The target is protein-glutamate methylesterase/protein-glutamine glutaminase.

Target sequence: MADGVRAVVADDSHFMRSVISDILSDGGIDVVAQARDGEEAVSAVIEHRPDVVTMDVEMPVMNGIEATERIMAESPTPVLMLSAHTDENADVTFEALDKGAVDFFTKPGGEVSMEMSRLKDQLVEMVSSVAAVDVGATGSRSGTGSDSGTAPTTAGGSATDRRGTGGSSGQTTYVANPTLVIGSSTGGPKMVEQVMENLPIEADLRVLIIQHMPEGFTGRFAERINTRSDYEVQEATDGARIGGGEGLVAAGDRHMEVKNYRNGRLRTKLTQDEPVNSVRPAVDVTMQTAAETIDDPLVGLILTGMGEDGADGIRRIKQAGGKTIAQDEATSAVYGMPKRAAETGCVDTVLPIDDIADGVIDTITTEVT

Starting binder sequence: GDEDFEAADAIMRAVMDHLTDEDESPLSRMDADELIRLARELRDAARRLGDDASESDARYMESFYNALLRMARERRRQ

Predicted starting complex, target first:
């Protein structure tokens, strides 16, 4: 019997509602209602007050974007989008994330697939993780949560709080040619976007981003970051080169290695070698090759996500003399990857999401005080 | 109605279970004529549902119908 997790399943397909509901129930999740369209989903959430909603992207009457928006406005509830592997579904999925969905799960290729059976454990785990997310705190954190954030607001320990002191903002000096490597998974897309939005272009970072995300989605993710950031961000292609002020998002279903580094410019190599930590792209692949190849300042950052990917990479960056940061438990949607990173003993600083961009800057600031 | 959805779902689940574990599936014991009858039942349920079935359901029912026919052809070759 499922103790604690109560779910609403929204999908226009009678068959798929039945399949999803059985998968979740077999995994111990209590499916308290099914919905055929977005209006029924909103009504079921208000009536049943579930811990989580699985929301199909394409539904009649009211689509998944509008339904998500109404749920977040009327009865804030964690939403996991279920998306097909199509360009149209990817666009709608990212719009739903903008409206407050926590993350998405990609259906495997085709309508009839043995792969659905193999994905059942992954779906149960993802739904359970998303159900634990505090969407009220997530919204409050973005708009009002900073005053209720438990991060110390005292000036102790950091001389780089230039945003709060104004008078030092025009005098910041950075190390030459810094590189930032970001790893994330469940709940990561919005966290990565937030970090990138708050990084000053003057820091002149090379940025490598590894978000666990399927092929077909990572290109759109890169475009979104590019639009929201002062950095020029693209999806990585084989042999892509970047310097300061530029970033690459690892392409889905490819590992991204740092192949060469010279005079502040790096070149990447994409491979389809076996998954690492059961994922491709793997954060560990990029972080390890960055640590081996880059001889300028290096920062490793692990954000929210399930699993342990990035823990070995953080250790390698630390051993190479780099600086390391992990997201704290309170602000992580899923405190898996950052917890595993912290457990290595190789994380220099653990920070809430709102402080992470400043934390990165602190590691690359050359202050003499 | 609901009976037509339940009939279609039962057939589609049987095919899905068969593709997962062929040795344990009831479909492994069916001959070609039985598989064709099952495909016809699925098609007939789809026709009775008509516009009551979503576009997604219609695509699933068509895909599973074709899978049953392929299985039947394979059984005749054996």
């Amino acid at each position: 019997m499922a103790d604690g997790v109560r779910a609403v399943v929204a999908d226009d397909s009678h068959f798929m509602r039945s399949v999803i509901s059985d998968i979740l129930s077999d995994g111990g999740i209590d499916v308290v209602a099914q919905a055929r369209d977005g209006e029924e989903a909103v009504s079921a959430v208000i009536e049943h007050r579930p811990d989580v909603v699985t929301m199909d992207v394409e539904m009649p009457v009211m689509n998944g974007i509008e339904a998500t928006e109404r749920i977040m406005a009327e009865s804030p509830t964690p939403v996991l989008m279920l998306s097909a592997h199509t360009d149209e579904n990817a666009d709608v999925t990212f719009e739903a994330l903008d409206k407050g969905a926590v993350d998405f799960f990609t259906k495997p290729g085709g309508e009839v697939s043995m792969e659905m059976s193999r994905l059942k454990d992954q779906l149960v785990e993802m739904v359970s993780s998303v159900a634990a997310v505090d969407v009220g705190a997530t919204g409050s954190r973005s708009g009002t949560g900073s005053d209720s954030g438990t991060a110390p607001t005292t000036a102790g320990g950091s001389a780089t709080d230039r945003r709060g002191t104004g008078g030092s903002s025009g005098q910041t000096t950075y190390v030459a040619n810094p590189t930032l490597v970001i790893g994330s998974s469940t709940g990561g897309p919005k966290m990565v976007e937030q970090v990138m939005e708050n990084l000053p272009i003057e820091a002149d970072l090379r940025v490598l981003i590894i978000q666990h995300m399927p092929e077909g989605f990572t290109g759109r993710f890169a475009e979104r970051i590019n639009t929201r950031s002062d950095y020029e961000v693209q999806e990585a292609t084989d042999g892509a080169r970047i310097g300061g002020g530029e970033g690459l998002v690892a392409a889905g279903d490819r590992h991204m290695e740092v192949k060469n580094y010279r005079n502040g410019r790096l070149r990447t190599k994409l491979t389809q070698d076996e998954p690492v930590n059961s994922v491709r792209p793997a954060v560990d692949v990029t972080m390890q090759t960055a640590a081996e190849t880059i001889d300028d300042p290096l920062v490793g950052l692990i954000l929210t996500g399930m699993g342990e990917d990035g823990a070995d990479g953080i250790r390698r960056i630390k051993q190479a003399g780099g600086k390391t940061i992990a997201q704290d438990e309170a602000t992580s949607a899923v405190y898996g990857m950052p917890k595993r990173a912290a457990e290595t003993g190789c994380v220099d600083t653990v920070l809430p999401i709102d402080d992470i961009a400043d934390g990165v800057i602190d590691t690359i600031t050359t202050e003499v005080t | 109605g609901d009976e037509d959805f339940e009939a279609a779902d039962a057939i589609m689940r049987a095919v899905m279970d068969h593709l997962t574990d062929e040795d344990e599936s009831p479909l492994s014991r069916m001959d070609a004529d039985e598989l064709i009858r099952l495909a016809r039942e699925l098609r007939d349920a789809a026709r009775r549902l008509g516009d009551d079935a979503s576009e997604s359901d219609a695509r699933y029912m068509e895909s599973f119908y074709n899978a049953l026919l392929r299985m039947a052809r394979e059984r005749r070759r054996q």

All structures and binding outcomes here are computed predictions, and none has been checked by experiment.

## Trial 1: Position 64

The edit is phenylalanine 64 to leucine, in the binder's third helix, where the ring rests against the target's Phe15 and Val112. In this binder, the change is predicted to reduce binding, so the starting design remains the parent.

Leucine only grazes Val112 and loses Phe15. The binder's first helix makes some new contacts with Phe15, but its Ser56 loses a hydrogen bond to the target's Asp12. Leucine is probably too small to span this hydrophobic patch as the ring does.

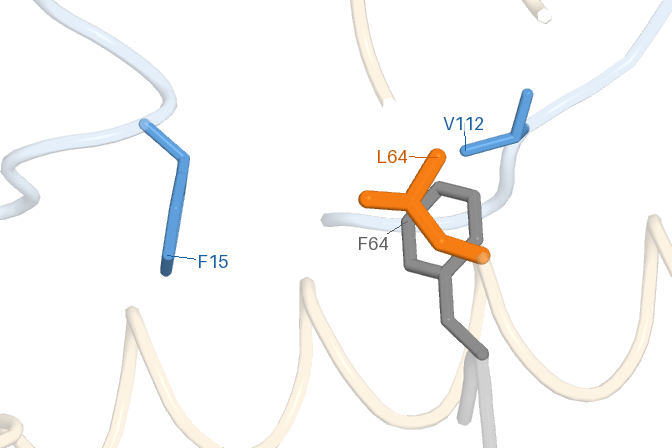
Phenylalanine 64 to leucine beside Phe15 and Val112, with the old side chain in gray, the new one in orange and target residues in blue. Only one of the repeated predictions is pictured each time, with dashes for its possible hydrogen bonds; the text counts only contacts that most of the models share.

## Trial 2: Position 13

Arginine 13 to methionine alters a first-helix residue that hydrogen-bonds to the target's Ser18 and forms a salt bridge with its Asp22. As modeled, the edit appears to leave binding unaffected, and it is not kept.

Methionine gives up these polar links and leans on the target's Val19. Exposed salt bridges often contribute little because water competes for both partners, so a modest hydrophobic contact may be a fair exchange.

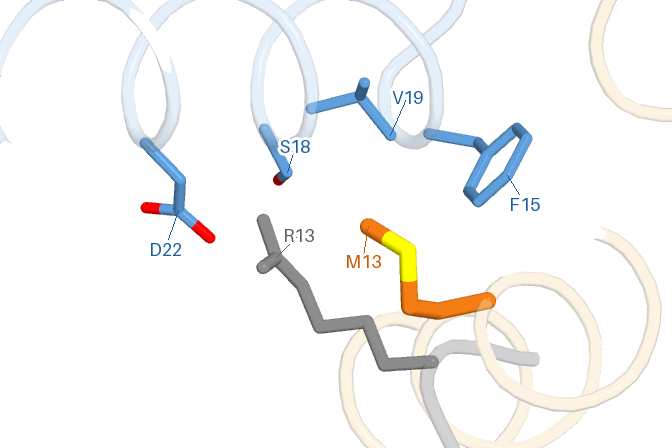
Arginine 13 to methionine, with the target's Phe15, Ser18, Val19 and Asp22.

## Trial 3: Position 16

The binder's methionine 16, which touches the target's Val19 from the first helix, is changed to isoleucine. For this variant, predicted binding persists about unchanged, and the parent stands.

Isoleucine meets the target's Phe15 and Met116 in place of Val19. The binder's Tyr60 gains a hydrogen bond to the backbone of the target's Pro108, while its Ser56 loses the one to Asp12. Exchanging hydrophobic side chains of similar size seems to redistribute contacts without net gain.

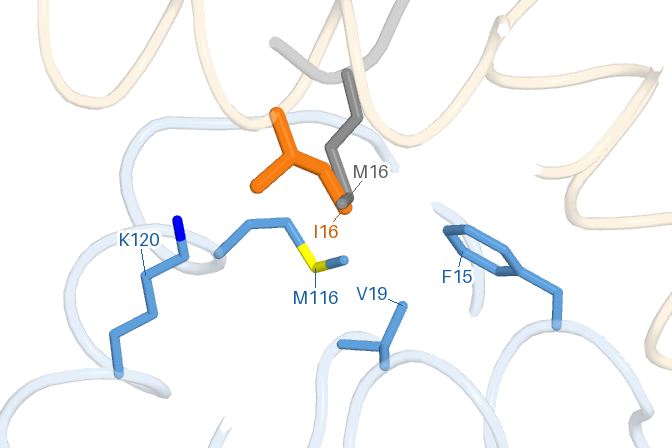
Methionine 16 to isoleucine, with the target's Phe15, Val19, Met116 and Lys120.

## Trial 4: Position 57

The edit is aspartate 57 to valine, in the third helix. The aspartate hydrogen-bonds to the target's Ser13 and to the backbone of His14 and Phe15. Once the edit is made, the predicted interaction is severely undermined, and the parent is retained.

Valine keeps only a touch on Ser13, and a new salt bridge from the binder's Arg59 to the target's Glu58 does not compensate. His14 and Phe15 begin a target helix, where free backbone NH groups welcome a carboxylate. Aspartate likely caps that helix, which valine cannot do.

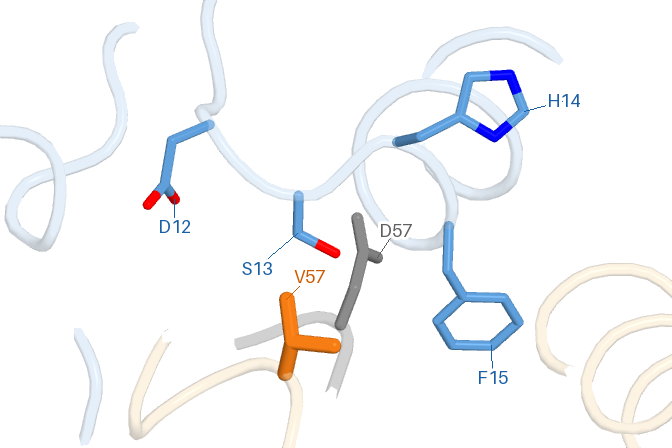
Aspartate 57 to valine, with the target's Asp12, Ser13, His14 and Phe15.

## Trial 5: Position 13

Arginine 13 to phenylalanine puts a ring in place of the binder's polar links to the target's Ser18 and Asp22. If it is introduced, the predicted verdict for binding is essentially no change, so arginine stays.

The ring lies across the target's Phe15, Ser18, Val19 and Asp22, while the binder's Ser56 and Tyr60 lose contacts with Asp12 and Ser13, respectively. As with methionine, packing appears able to substitute for arginine's polar bonds without surpassing them.

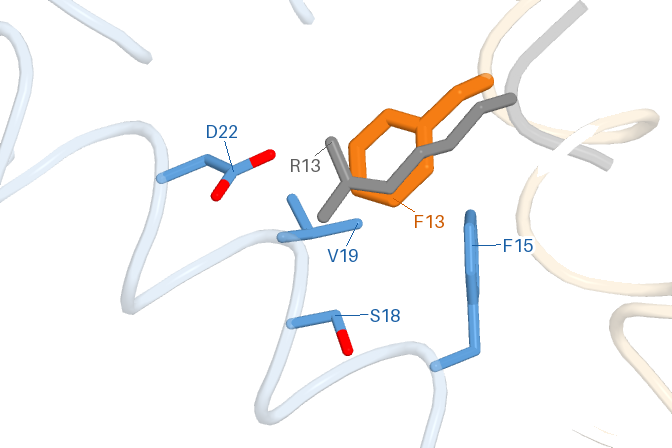
Arginine 13 to phenylalanine, with the target's Phe15, Ser18, Val19 and Asp22.

## Trial 6: Position 5

Phenylalanine 5, early in the binder's first helix, sits against the target's His14 and is changed to leucine. With this edit, the modeled binder appears to hold the target about as tightly, and the parent is unchanged.

Leucine also reaches His14, which suggests that this contact has no need of an aromatic partner.

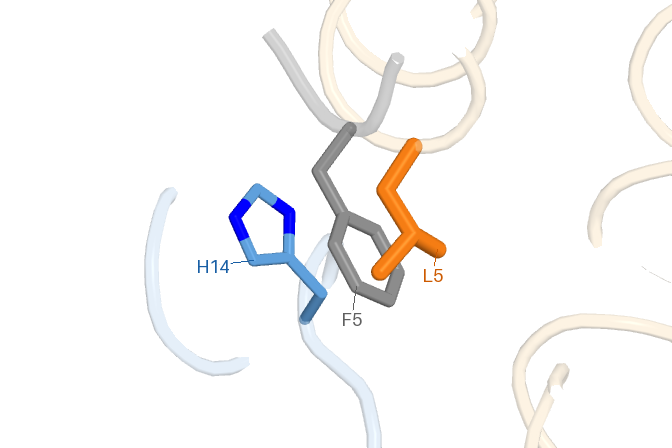
Phenylalanine 5 to leucine, beside the target's His14.

## Trial 7: Position 59

The edit is arginine 59 to glycine, at a third-helix position with no consistent target contact. In this binder, it is not expected to alter binding appreciably, and it is not adopted.

Glycine makes no stable contact either. The arginine seems dispensable in this parent, and glycine's usual cost to helix stability does not show in the outcome.

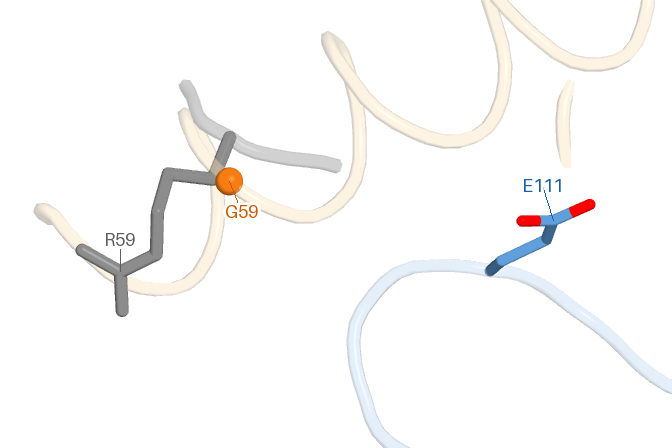
Arginine 59 to glycine, with the target's Glu111.

## Trial 8: Position 54

Serine 54 to aspartate changes the loop before the binder's third helix, where serine sits against the target's Asp12 and hydrogen-bonds to it. The modeled edit appears to impair binding greatly, so serine stays.

The variant cannot be placed on the target with confidence, leaving no new contacts to interpret. A plausible cause is that a hydrogen-bond donor has become a negative charge right beside the carboxylate of Asp12.

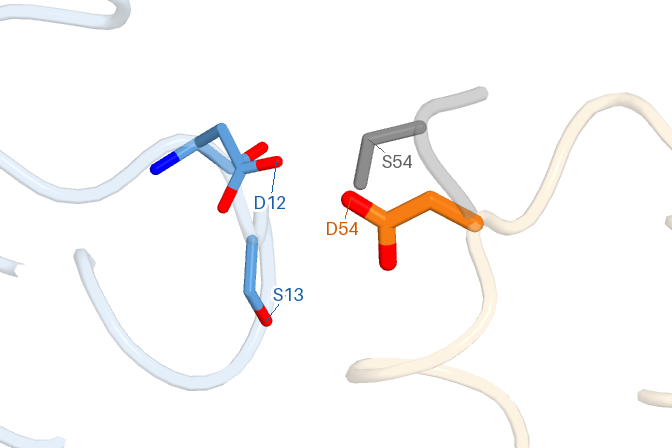
Serine 54 to aspartate, with the target's Asp12 and Ser13.

## Trial 9: Positions 19 and 64

This trial combines leucine 19 to isoleucine with phenylalanine 64 to leucine. Leu19, in the binder's first helix, touches the target's Met114, and Phe64 touches its Phe15 and Val112. For this variant, binding probably deteriorates according to the prediction, and neither edit is kept.

The binder shifts on the target. Ile19 meets Val112, Ser113 and Met114, while Leu64 retains only Val112. The binder's Asp9 and Met12 lose the target's Phe15, although Phe5 and Ala8 gain it. Leu64 alone already ranks worse, so the missing ring may suffice as an explanation. Ile19 does not rescue it, and its own effect is unresolved.

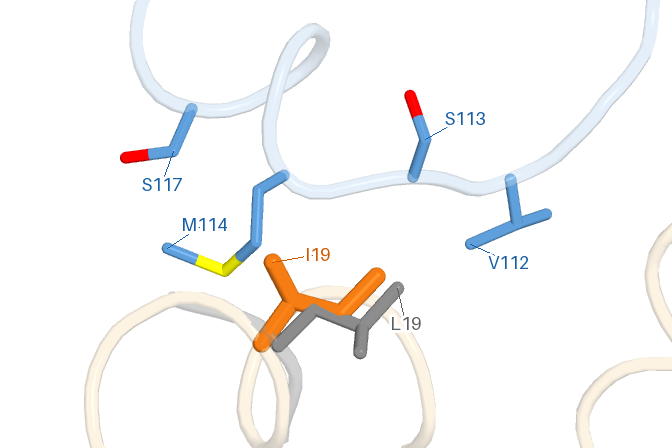
Leucine 19 to isoleucine, with the old binder overlaid on the new pose and the target's Val112, Ser113, Met114 and Ser117.

## Trial 10: Position 5

Phenylalanine 5 to glutamine makes the binder residue beside the target's His14 polar. Once this edit is made, the predicted interaction is strengthened, and the Gln5 design becomes the parent.

Glutamine rests against His14, just as phenylalanine and leucine do, so the contacts do not explain the gain. A polar side chain may simply suit a partly exposed position better than either hydrophobic one.

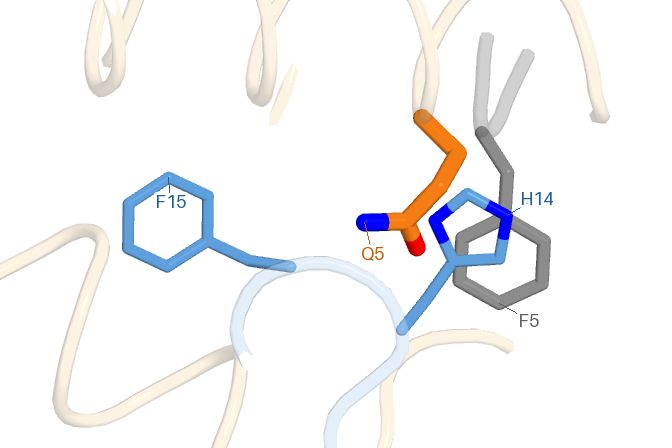
Phenylalanine 5 to glutamine, with the target's His14 and Phe15.

## Trial 11: Position 60

Tyrosine 60 to phenylalanine removes the hydroxyl from a third-helix ring that contacts the target's Ser13, Phe15 and Met16. With the hydroxyl gone, the computed verdict is little or no change in binding, and the Gln5 parent stands.

Phenylalanine keeps the same neighbors, and the binder's Arg70 gains a salt bridge to the target's Glu111. The ring appears to supply most of what this position offers.

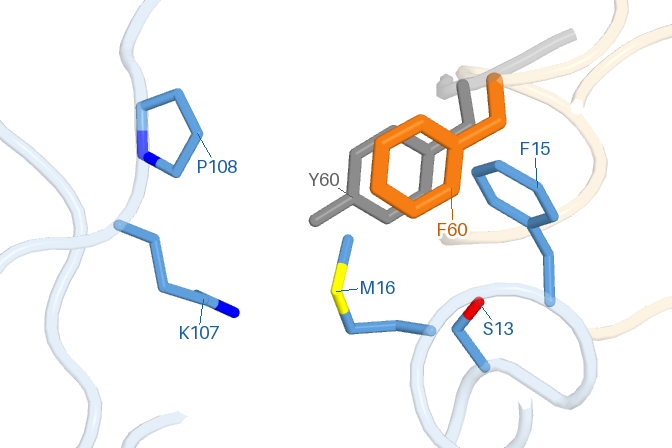
Tyrosine 60 to phenylalanine, with the target's Ser13, Phe15, Met16, Lys107 and Pro108.

## Trial 12: Positions 16 and 59

The binder's edits are methionine 16 to arginine and arginine 59 to tyrosine. In the current parent, the methionine nestles among the target's Phe15, Val19, Val112 and Met116, while Arg59 only brushes its Glu58. With both edits, the binder is predicted to bind far less tightly, and both are discarded.

Arg16 keeps Val19 and forms a salt bridge with the target's Asp22, but abandons the other hydrophobic partners. Tyr59 touches the target's Gly109, and the binder's Arg70 pairs with Glu111. A charge in place of well-enclosed methionine is a plausible cause, though neither edit is tested alone and tyrosine may contribute.

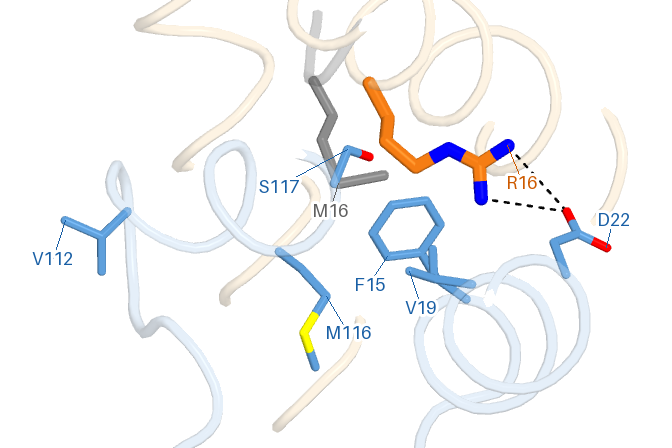
Methionine 16 to arginine, with the target's Phe15, Val19, Asp22, Val112, Met116 and Ser117.

## Trial 13: Positions 16 and 56

The binder's edits are methionine 16 to tryptophan and serine 56 to glutamine. The methionine contacts the target's Phe15, Val19, Val112 and Met116, while the serine, in the third helix, hydrogen-bonds to Asp12 and touches Ser13. In this binder, the pair is predicted to boost binding, and both edits are carried forward.

Trp16 spreads across the target's Phe15, Met16, Val19, Pro108, Met116 and Leu119. Gln56 hydrogen-bonds to its Asp12, Asp56, Lys107 and the backbone of Glu58. The binder's Leu19 and Phe64 also gain Met116, and its Arg59 forms a salt bridge with Glu58. The indole plausibly fills the hydrophobic hollow more completely, while glutamine reaches polar groups too distant for serine. Because the edits arrive together, neither can be credited separately.

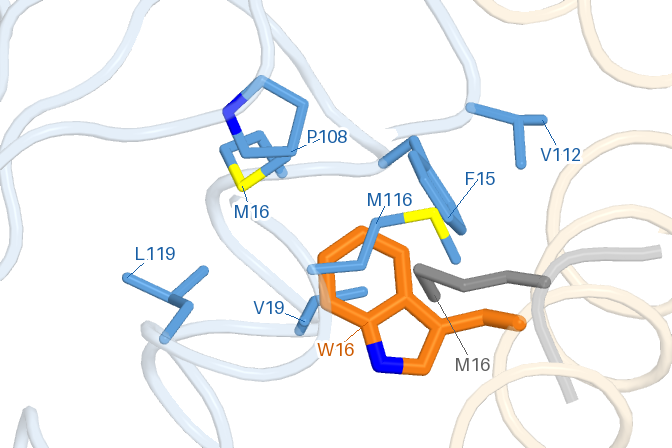
Methionine 16 to tryptophan, with the target's Phe15, Met16, Val19, Pro108, Val112, Met116 and Leu119.

## What the predictions favor

The best design is that of trial 13, carrying Gln5, Trp16 and Gln56. It ranks far above the start, with a confidently predicted interface.

Final binder sequence: GDEDQEAADAIMRAVWDHLTDEDESPLSRMDADELIRLARELRDAARRLGDDASEQDARYMESFYNALLRMARERRRQ

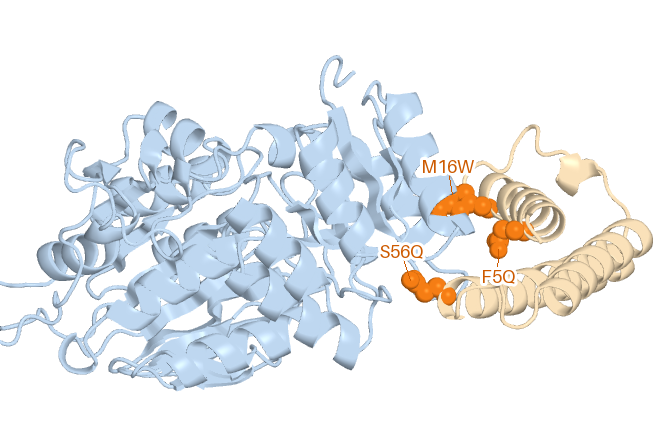
The final complex, with the target in pale blue, the binder in pale orange and side chains that differ from the start as orange spheres.

The predictions favor large hydrophobic side chains around the target's Phe15, Val19 and Met116. The best binder supplies Trp16 and Phe64, supported by Met12, Leu19 and a ring at position 60, where tyrosine and phenylalanine both serve.

Beside that patch, they favor precise polar partners: binder Asp57 at the start of the target's His14 helix, Ser54 next to its Asp12, and, as tested alongside Trp16, Gln56 reaching its Asp12, Asp56 and Lys107. Glutamine is the preferred residue tried at binder position 5. Position 13 tolerates varied chemistry, and position 59 tolerates glycine in the starting design.

The changes to avoid are replacing the binder's Asp57 with a nonpolar residue, placing a negative charge at position 54, shrinking Phe64 to leucine and, less certainly, introducing a charge at position 16.